Designing a nanobody against a bacterial ProQ/FinO domain-containing protein

Target, a bacterial ProQ/FinO domain-containing protein: MKVKIPTPPIPPKKRLPLDEAISQITTFWPSLFPENQLRPMKIGIQQDMWQEVKEKGFTISRRRLRACLGSIGYHADYRALIQLGAFRYDKDGQIVGEVTQADVEDNLQRLARRNKENI

Starting nanobody, numbered sequentially along the chain: QVQLVETGGGLVQPGGSLRLSCTASGYTDDDYYDNWVRQAPGKGLEWLSGIWDNGDTKYYVDSVKGRFTISRDNAKNTLYLQMNSLQPDDTAVYFCARVVILENGELEIYWGQGTQVTVSS

Modelled complex:
Amino acid sequence: MKVKIPTPPIPPKKRLPLDEAISQITTFWPSLFPENQLRPMKIGIQQDMWQEVKEKGFTISRRRLRACLGSIGYHADYRALIQLGAFRYDKDGQIVGEVTQADVEDNLQRLARRNKENI
Amino acid sequence: QVQLVETGGGLVQPGGSLRLSCTASGYTDDDYYDNWVRQAPGKGLEWLSGIWDNGDTKYYVDSVKGRFTISRDNAKNTLYLQMNSLQPDDTAVYFCARVVILENGELEIYWGQGTQVTVSS
């Protein structure tokens, strides 16, 4: 049970530039975004990627990986791709699912919340 | 789950300085915004300052602006509050709090145990 307290003041987060984030991701997972073109990602892709980093010794930190995926996932260009029936791709470029109506609704709620709170 | 532990509190004379530390255990995969919060005797919580997980974009409440500085060292997973020009009304229990922003936009807040700061002659 969460205790209701005043919402802390949360200023907008400065994120990595989108092109930098994409470039760092495609260095290790070029098949996810062919030609550096965004497409919807598998839910849970960060955990898959981190496991592969540990197994193969990729030179990207867990913190850097999260920062890149956050920059992509919260960017307006990425969120515009979250449309009913669009394919979701894993880190190896394989189709592993589709954007659902629930996903679209969650995406719209996140956009409304972000605009209201300027996050 | 992340756990937060504050250190660095104590007794200090008016005009003095202290640096508080908050060390996080565990890894937070979501965006998070770390905060210092205080509770003076018999009072409610006051959110003082906050900083994003990437160390950028800081906030200070007006009453501490210019006197307190929030910072973080991500290599040590540690949040700091440098407090200068302390006065008796800064006496409080100081907490660190991590506000985790979930993918659905909801917030989860994790609290440290608090550390006592007493400013007295």

All structures and the effects of each sequence change are computed predictions, not measurements.

Trial 1. Problem: The binder's D29, in CDR1, forms a salt bridge with target R62. How does the D29Y variant stack up against the starting design? Solution: Far behind it in predicted binding, with no reliable placement on the target. Tyrosine probably fails to replace the charge pairing. The starting design remains the current lead.

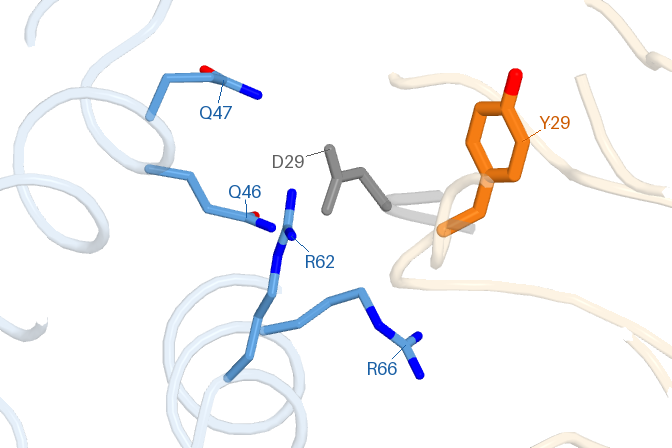
D29Y overlaid on the earlier pose, with the old side chain gray, the new one orange, and target Q46, Q47, R62 and R66 blue. These views use one predicted model apiece and draw its polar contacts as dashes; the description keeps to bonds found in a majority of the models.

Trial 2. Problem: In CDR1, T28 grazes target R66 and D29 pairs with target R62. In CDR2, W52 lies against target I10, P12 and K13 and hydrogen-bonds to the P11 backbone. Do T28Y, D29Q and W52I together affect binding? Solution: They seem to: predicted binding weakens sharply, and no convincing complex forms. Losing both a charge and a broad aromatic surface may explain it, though the effects cannot be separated.

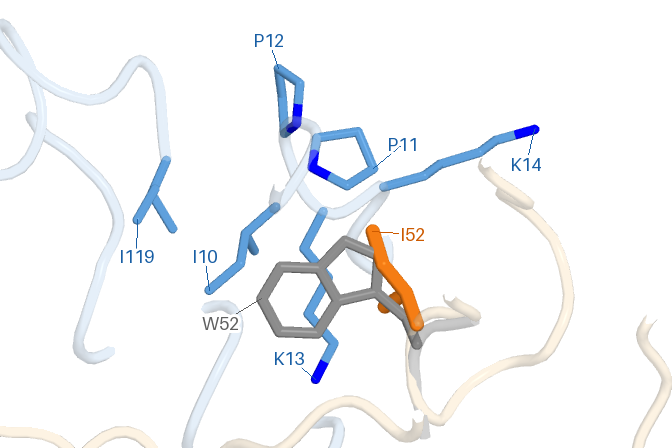
W52I overlaid on the earlier pose, near target I10, P11, P12 and K13.

Trial 3. Problem: CDR1's Y27 rests on target R62. CDR2's D53 forms salt bridges with target K13 and R66 and a backbone hydrogen bond with R63, while T57 rests on target P11. Would Y27E, D53K and T57N be a step backward? Solution: Yes, predicted binding worsens greatly, leaving the binder's position uncertain. A lysine facing basic residues may be repelled, but any of the replacements could contribute.

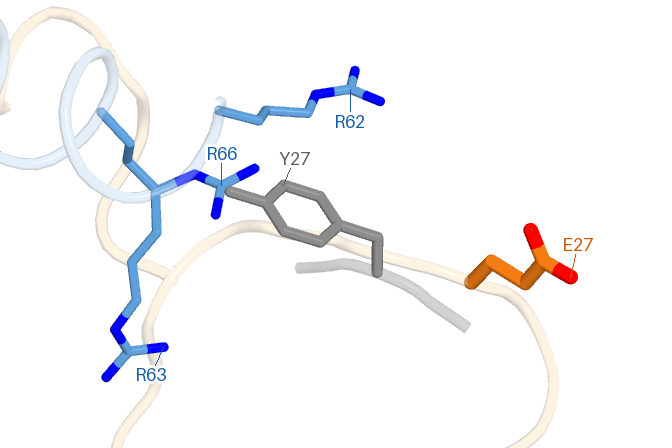
Y27E with target R62, R63 and R66.

Trial 4. Problem: The binder's T28 only brushes target R66. Is the interaction likely to be reinforced by T28Y alone? Solution: No, it is predicted to be undermined. The tyrosine also just brushes R66, so its bulk seems to buy nothing. Binder D30 gains a backbone hydrogen bond to that arginine, and the contacts do not explain the decline.

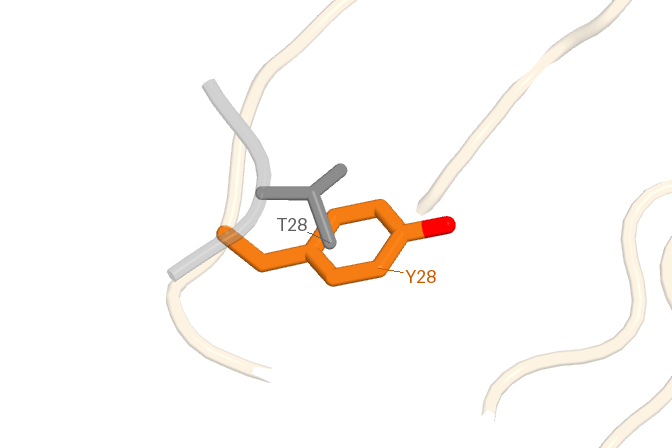
T28Y, with no target residue close enough to draw.

Trial 5. Problem: The binder's W52 covers target I10, P12 and K13 and bonds to the P11 backbone. Is W52Q an upgrade? Solution: No, a large predicted downgrade, with no dependable binding arrangement. Glutamine can donate a hydrogen bond, so the likelier loss is the flat ring system that fits this proline-rich stretch.

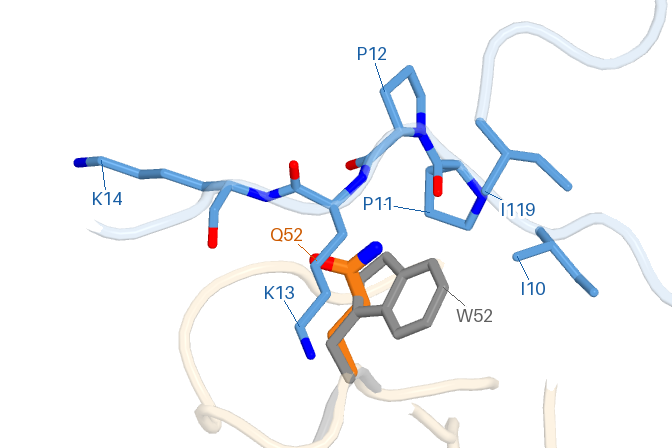
W52Q overlaid on the earlier pose, near target I10, P11, P12 and K13.

Trial 6. Problem: In CDR3, I101 and L102 skim target Y74, and I109 has no steady partner. Is a variant with I101F, L102P and I109D at least as good as the current lead? Solution: Yes, it surpasses it in predicted binding and becomes the current lead. The binder shifts: F101 meets target I10, the P102 backbone hydrogen-bonds to target R110 and R113, and D109 lies against target I5 and bonds to its backbone. Binder Y27 gains a hydrogen bond to target R62, D29 reaches target Q46 and N35 reaches target I5, while T57 leaves target P11. A better-engaged CDR3 probably helps, though no single replacement can be credited.

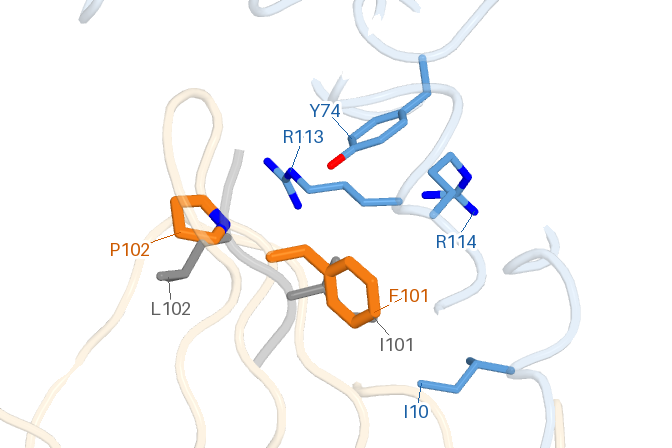
I101F and L102P with target I10, Y74, R113 and R114.

Trial 7. Problem: Binder Y27 and D29 hold target R62, with D29 also touching target Q46. In CDR3, the G105 backbone bonds to target D106 and R113. How does a variant with Y27A, D29H and G105Y compare with the current lead? Solution: Its predicted binding is far behind, and it cannot be placed with confidence. It plausibly loses both the hold on R62 and a loop shape that glycine permits.

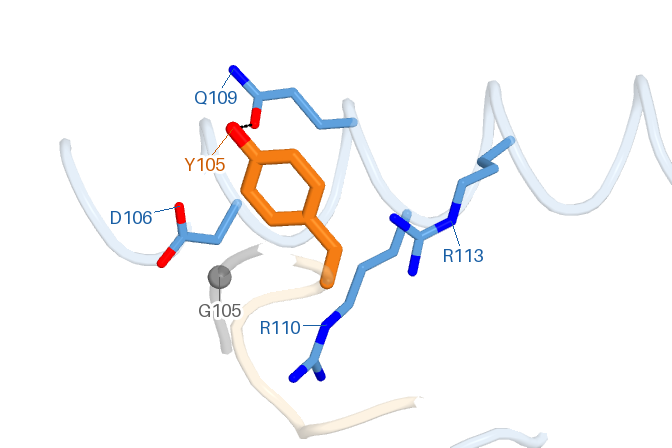
G105Y with target D106, Q109, R110 and R113.

Trial 8. Problem: CDR1's Y33 sits against target I10. Does Y33V affect binding? Solution: It seems to: modelled binding weakens. Valine hardly reaches I10, and binder Y27 loses its hydrogen bond to target R62. Binder W52, D56 and T57 gain contacts with target P12, K14 and P11 respectively, but these apparently cannot make up for the shorter side chain.

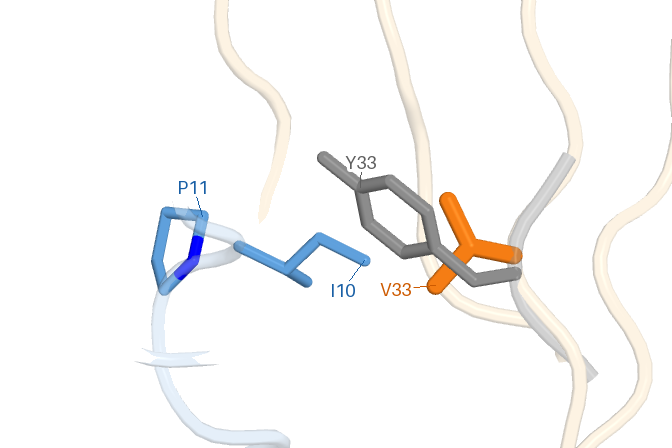
Y33V with target I10 and P11.

Trial 9. Problem: The binder's T28 backbone bonds to target R66, D29 engages target Q46 and R62, and D53 pairs with target K13. Would T28A, D29N and D53S set the binder back? Solution: Yes, predicted binding worsens severely, and no clear docking emerges. Removing two negative charges opposite a basic surface is the likely cause.

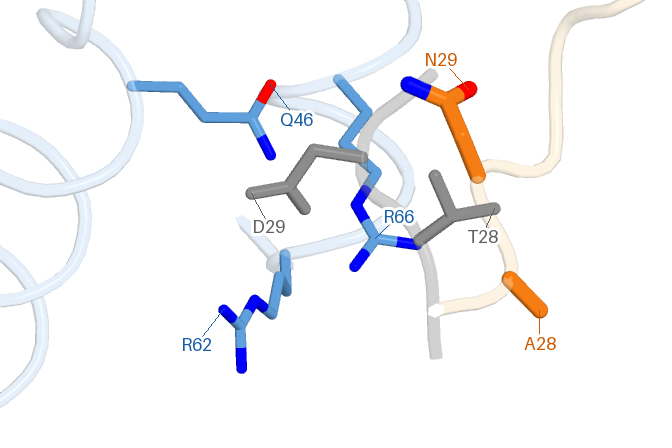
D29N and T28A with target Q46, R62 and R66.

Trial 10. Problem: CDR3's V99 makes a nonpolar contact with target I5. Is V99E likely to reinforce the interaction? Solution: No, it is expected to undermine it. Glutamate still touches I5 and hydrogen-bonds to target T7, which binder Y33 now also meets. The cost of placing a charge beside a hydrophobic side chain may outweigh these additions.

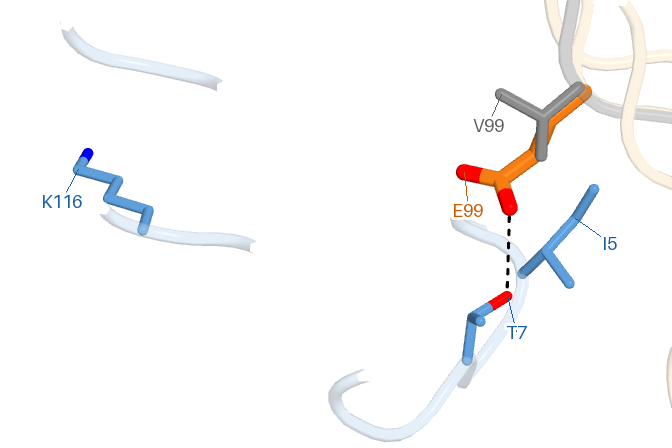
V99E with target I5, T7 and K116.

Trial 11. Problem: CDR3's E103 leans on target R110 and bonds to it through its own backbone. Is E103D an upgrade? Solution: Yes, a predicted upgrade, and it becomes the current lead. D103 keeps the backbone bond and forms a salt bridge with target R66. That arginine also gains a salt bridge with binder D31 and a bond to the backbone of binder D29. The shorter acid seems to help gather partners around R66.

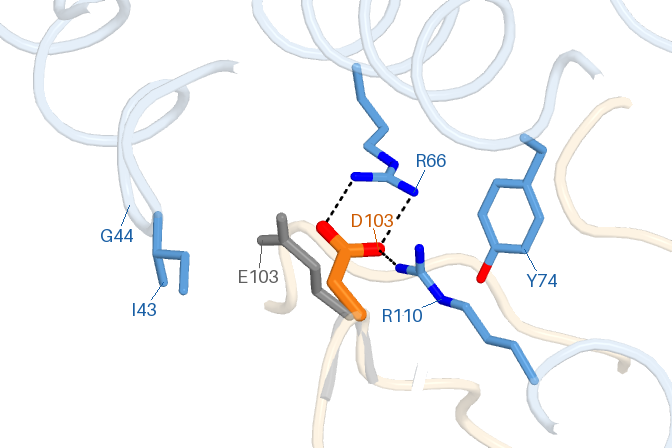
E103D with target I43, G44, R66, Y74 and R110.

Trial 12. Problem: Binder Y33 touches target I10, and V99 touches target I5 and R114. Binder D109 bonds to the I5 backbone and now pairs with R114. Does a variant with Y33M, V99E and D109W clear the bar set by the current lead? Solution: No, predicted binding falls far short, with no trustworthy fit. V99E is already unfavorable alone, and losing the ring at 33 and the acid at 109 may compound it.

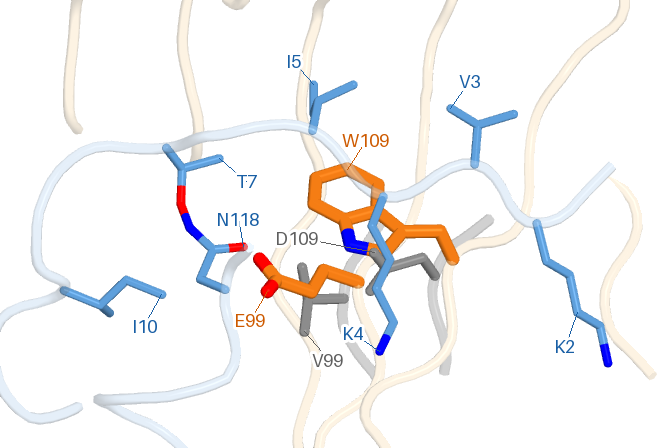
D109W and V99E with target residues including V3, K4, I5, T7 and I10.

Trial 13. Problem: In CDR1, Y27 holds target R62, and D31 forms salt bridges with target K13, R15 and R66. The binder's G105 backbone bonds to target R113. How do Y27K, D31Y and G105R together stack up against the current lead? Solution: Far behind in predicted binding, with the complex left unresolved. Each replacement makes the binder more positive, which probably suits these lysines and arginines poorly.

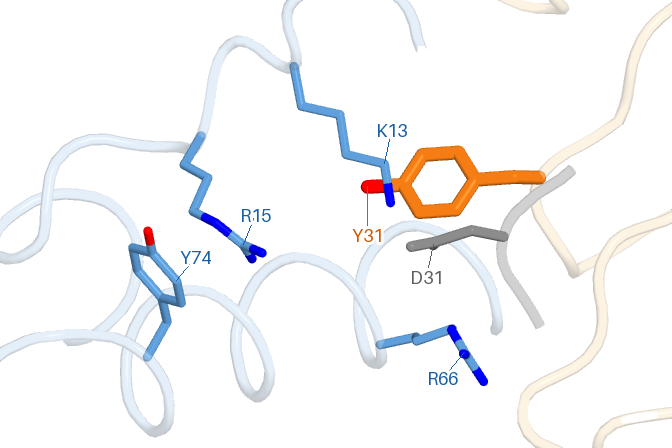
D31Y with target K13, R15, R66 and Y74.

Trial 14. Problem: Binder W52 engages target I10, P11 and K13, D103 engages target R66 and R110, and D109 engages target I5 and R114. Do W52S, D103E and D109I affect binding? Solution: They seem to: computed binding weakens drastically, and no settled orientation appears. Losing tryptophan could suffice, as W52Q suggests, though undoing E103D and removing the charge at 109 may add to it.

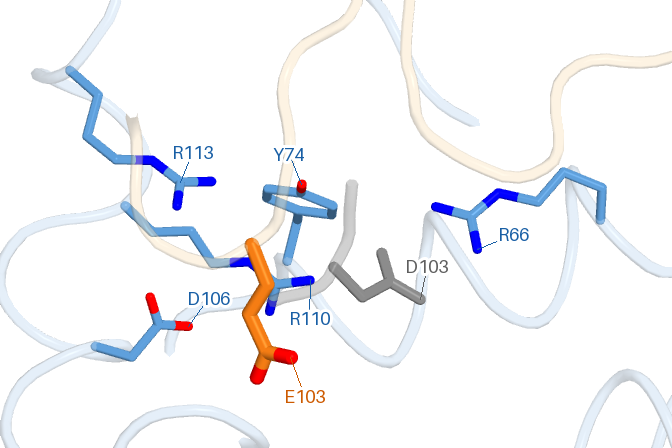
D103E overlaid on the earlier pose, near target R66, Y74, D106, R110 and R113.

Trial 15. Problem: CDR2's D56 grazes target K14. In CDR3, the P102 backbone bonds to target R113, and D109 holds target I5 and R114. Would D56N, P102L and D109E be a step backward? Solution: Yes, a long one for predicted binding, with no credible placement. CDR3 may depend on proline's rigidity or aspartate's short reach, but this trial isolates neither.

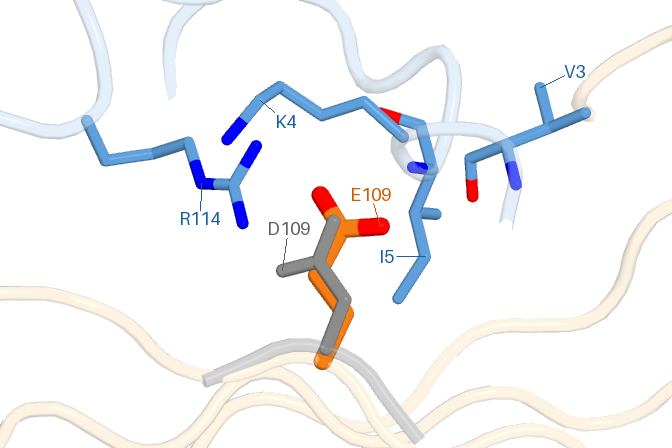
D109E overlaid on the earlier pose, near target V3, K4, I5 and R114.

Trial 16. Problem: In CDR1, Y33 touches target I10 and N35 touches target I5, while CDR3's D103 links target R66 and R110. Are Y33V, N35H and D103E likely to reinforce the interaction? Solution: No, the prediction is that they undermine it. V33 scarcely meets I10, H35 touches target I5 and T7, and E103 pairs with R110 instead of R66. Binder Y27, D30 and D53 pick up bonds to R66, while binder D29 loses its contacts with target Q46 and R66. The decline fits the earlier single replacements at 33 and 103, leaving histidine's effect unknown.

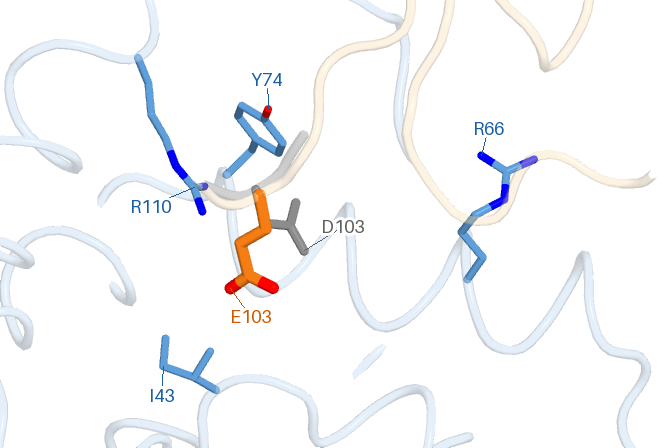
D103E with target I43, R66, Y74 and R110.

Trial 17. Problem: The binder's Y33 rests on target I10. Is Y33R an upgrade? Solution: No, a steep predicted downgrade that leaves the binding mode undefined. Arginine has the length that valine lacks, but its charge probably suits neither the nonpolar I10 nor the basic surroundings.

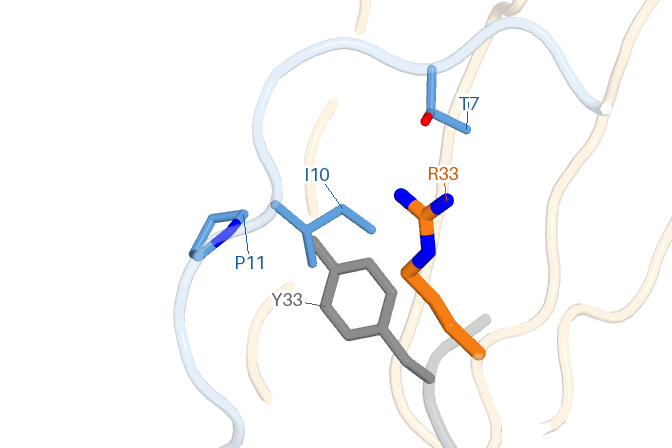
Y33R with target T7, I10 and P11.

Trial 18. Problem: Binder D29 touches target Q46, hydrogen-bonds to Q47, pairs with R62 and bonds through its backbone to R66. Does the D29Q variant at least match the current lead? Solution: No, its predicted binding falls far short. Glutamine only skims target Q47 and R66. Binder D31 and D103 lose their salt bridges to R66, although binder D53 gains one and Y33 reaches target P11. The acid at 29 appears to support the wider network of charges as well as its own salt bridge.

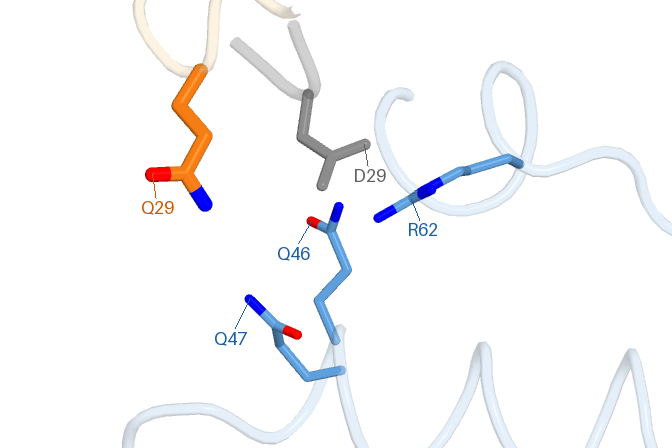
D29Q with target Q46, Q47 and R62.

The best design comes from trial 11 and carries I101F, L102P, E103D and I109D. It is predicted to bind far better than the start, with moderate confidence in the modelled interface.

Final sequence: QVQLVETGGGLVQPGGSLRLSCTASGYTDDDYYDNWVRQAPGKGLEWLSGIWDNGDTKYYVDSVKGRFTISRDNAKNTLYLQMNSLQPDDTAVYFCARVVFPDNGELEDYWGQGTQVTVSS

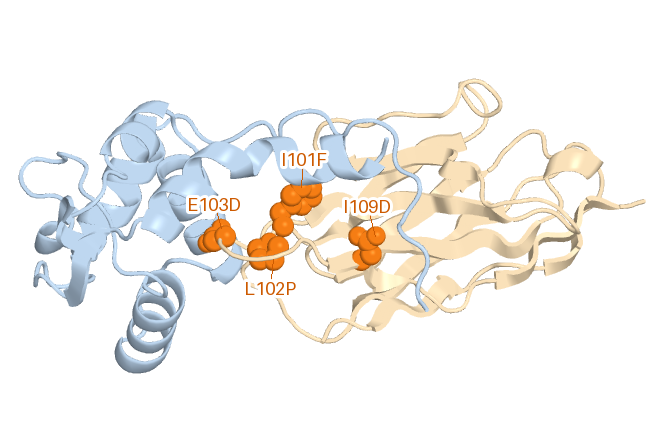
The whole final complex, with the target pale blue, the binder pale orange and side chains that differ from the start as orange spheres.

Against this target, the predictions favor short acids facing its basic residues: binder D29 for target R62, D31 for K13, R15 and R66, D53 for K13, D103 for R66, and D109 for R114. The evidence is most direct at 29, where neutral replacements fare much worse, and at 103, where aspartate beats glutamate.

Along the target's N-terminal stretch, they favor aromatic and nonpolar side chains. Binder W52, Y33 and F101 gather around target I10, while V99 and the framework's V37, W47 and W111 cover target I5 to P8. In CDR3, the P102, D103 and G105 backbones engage target R110 and R113. The benefit of F101, P102 and D109 is supported only as a set.

The predictions argue against removing the rings at binder positions 33 and 52, putting an acid at 99 or tyrosine at 28, and adding positive charge to the binding face. An acid appears to help where it has a basic partner, and an extra hydrogen bond alone does not ensure better predicted binding.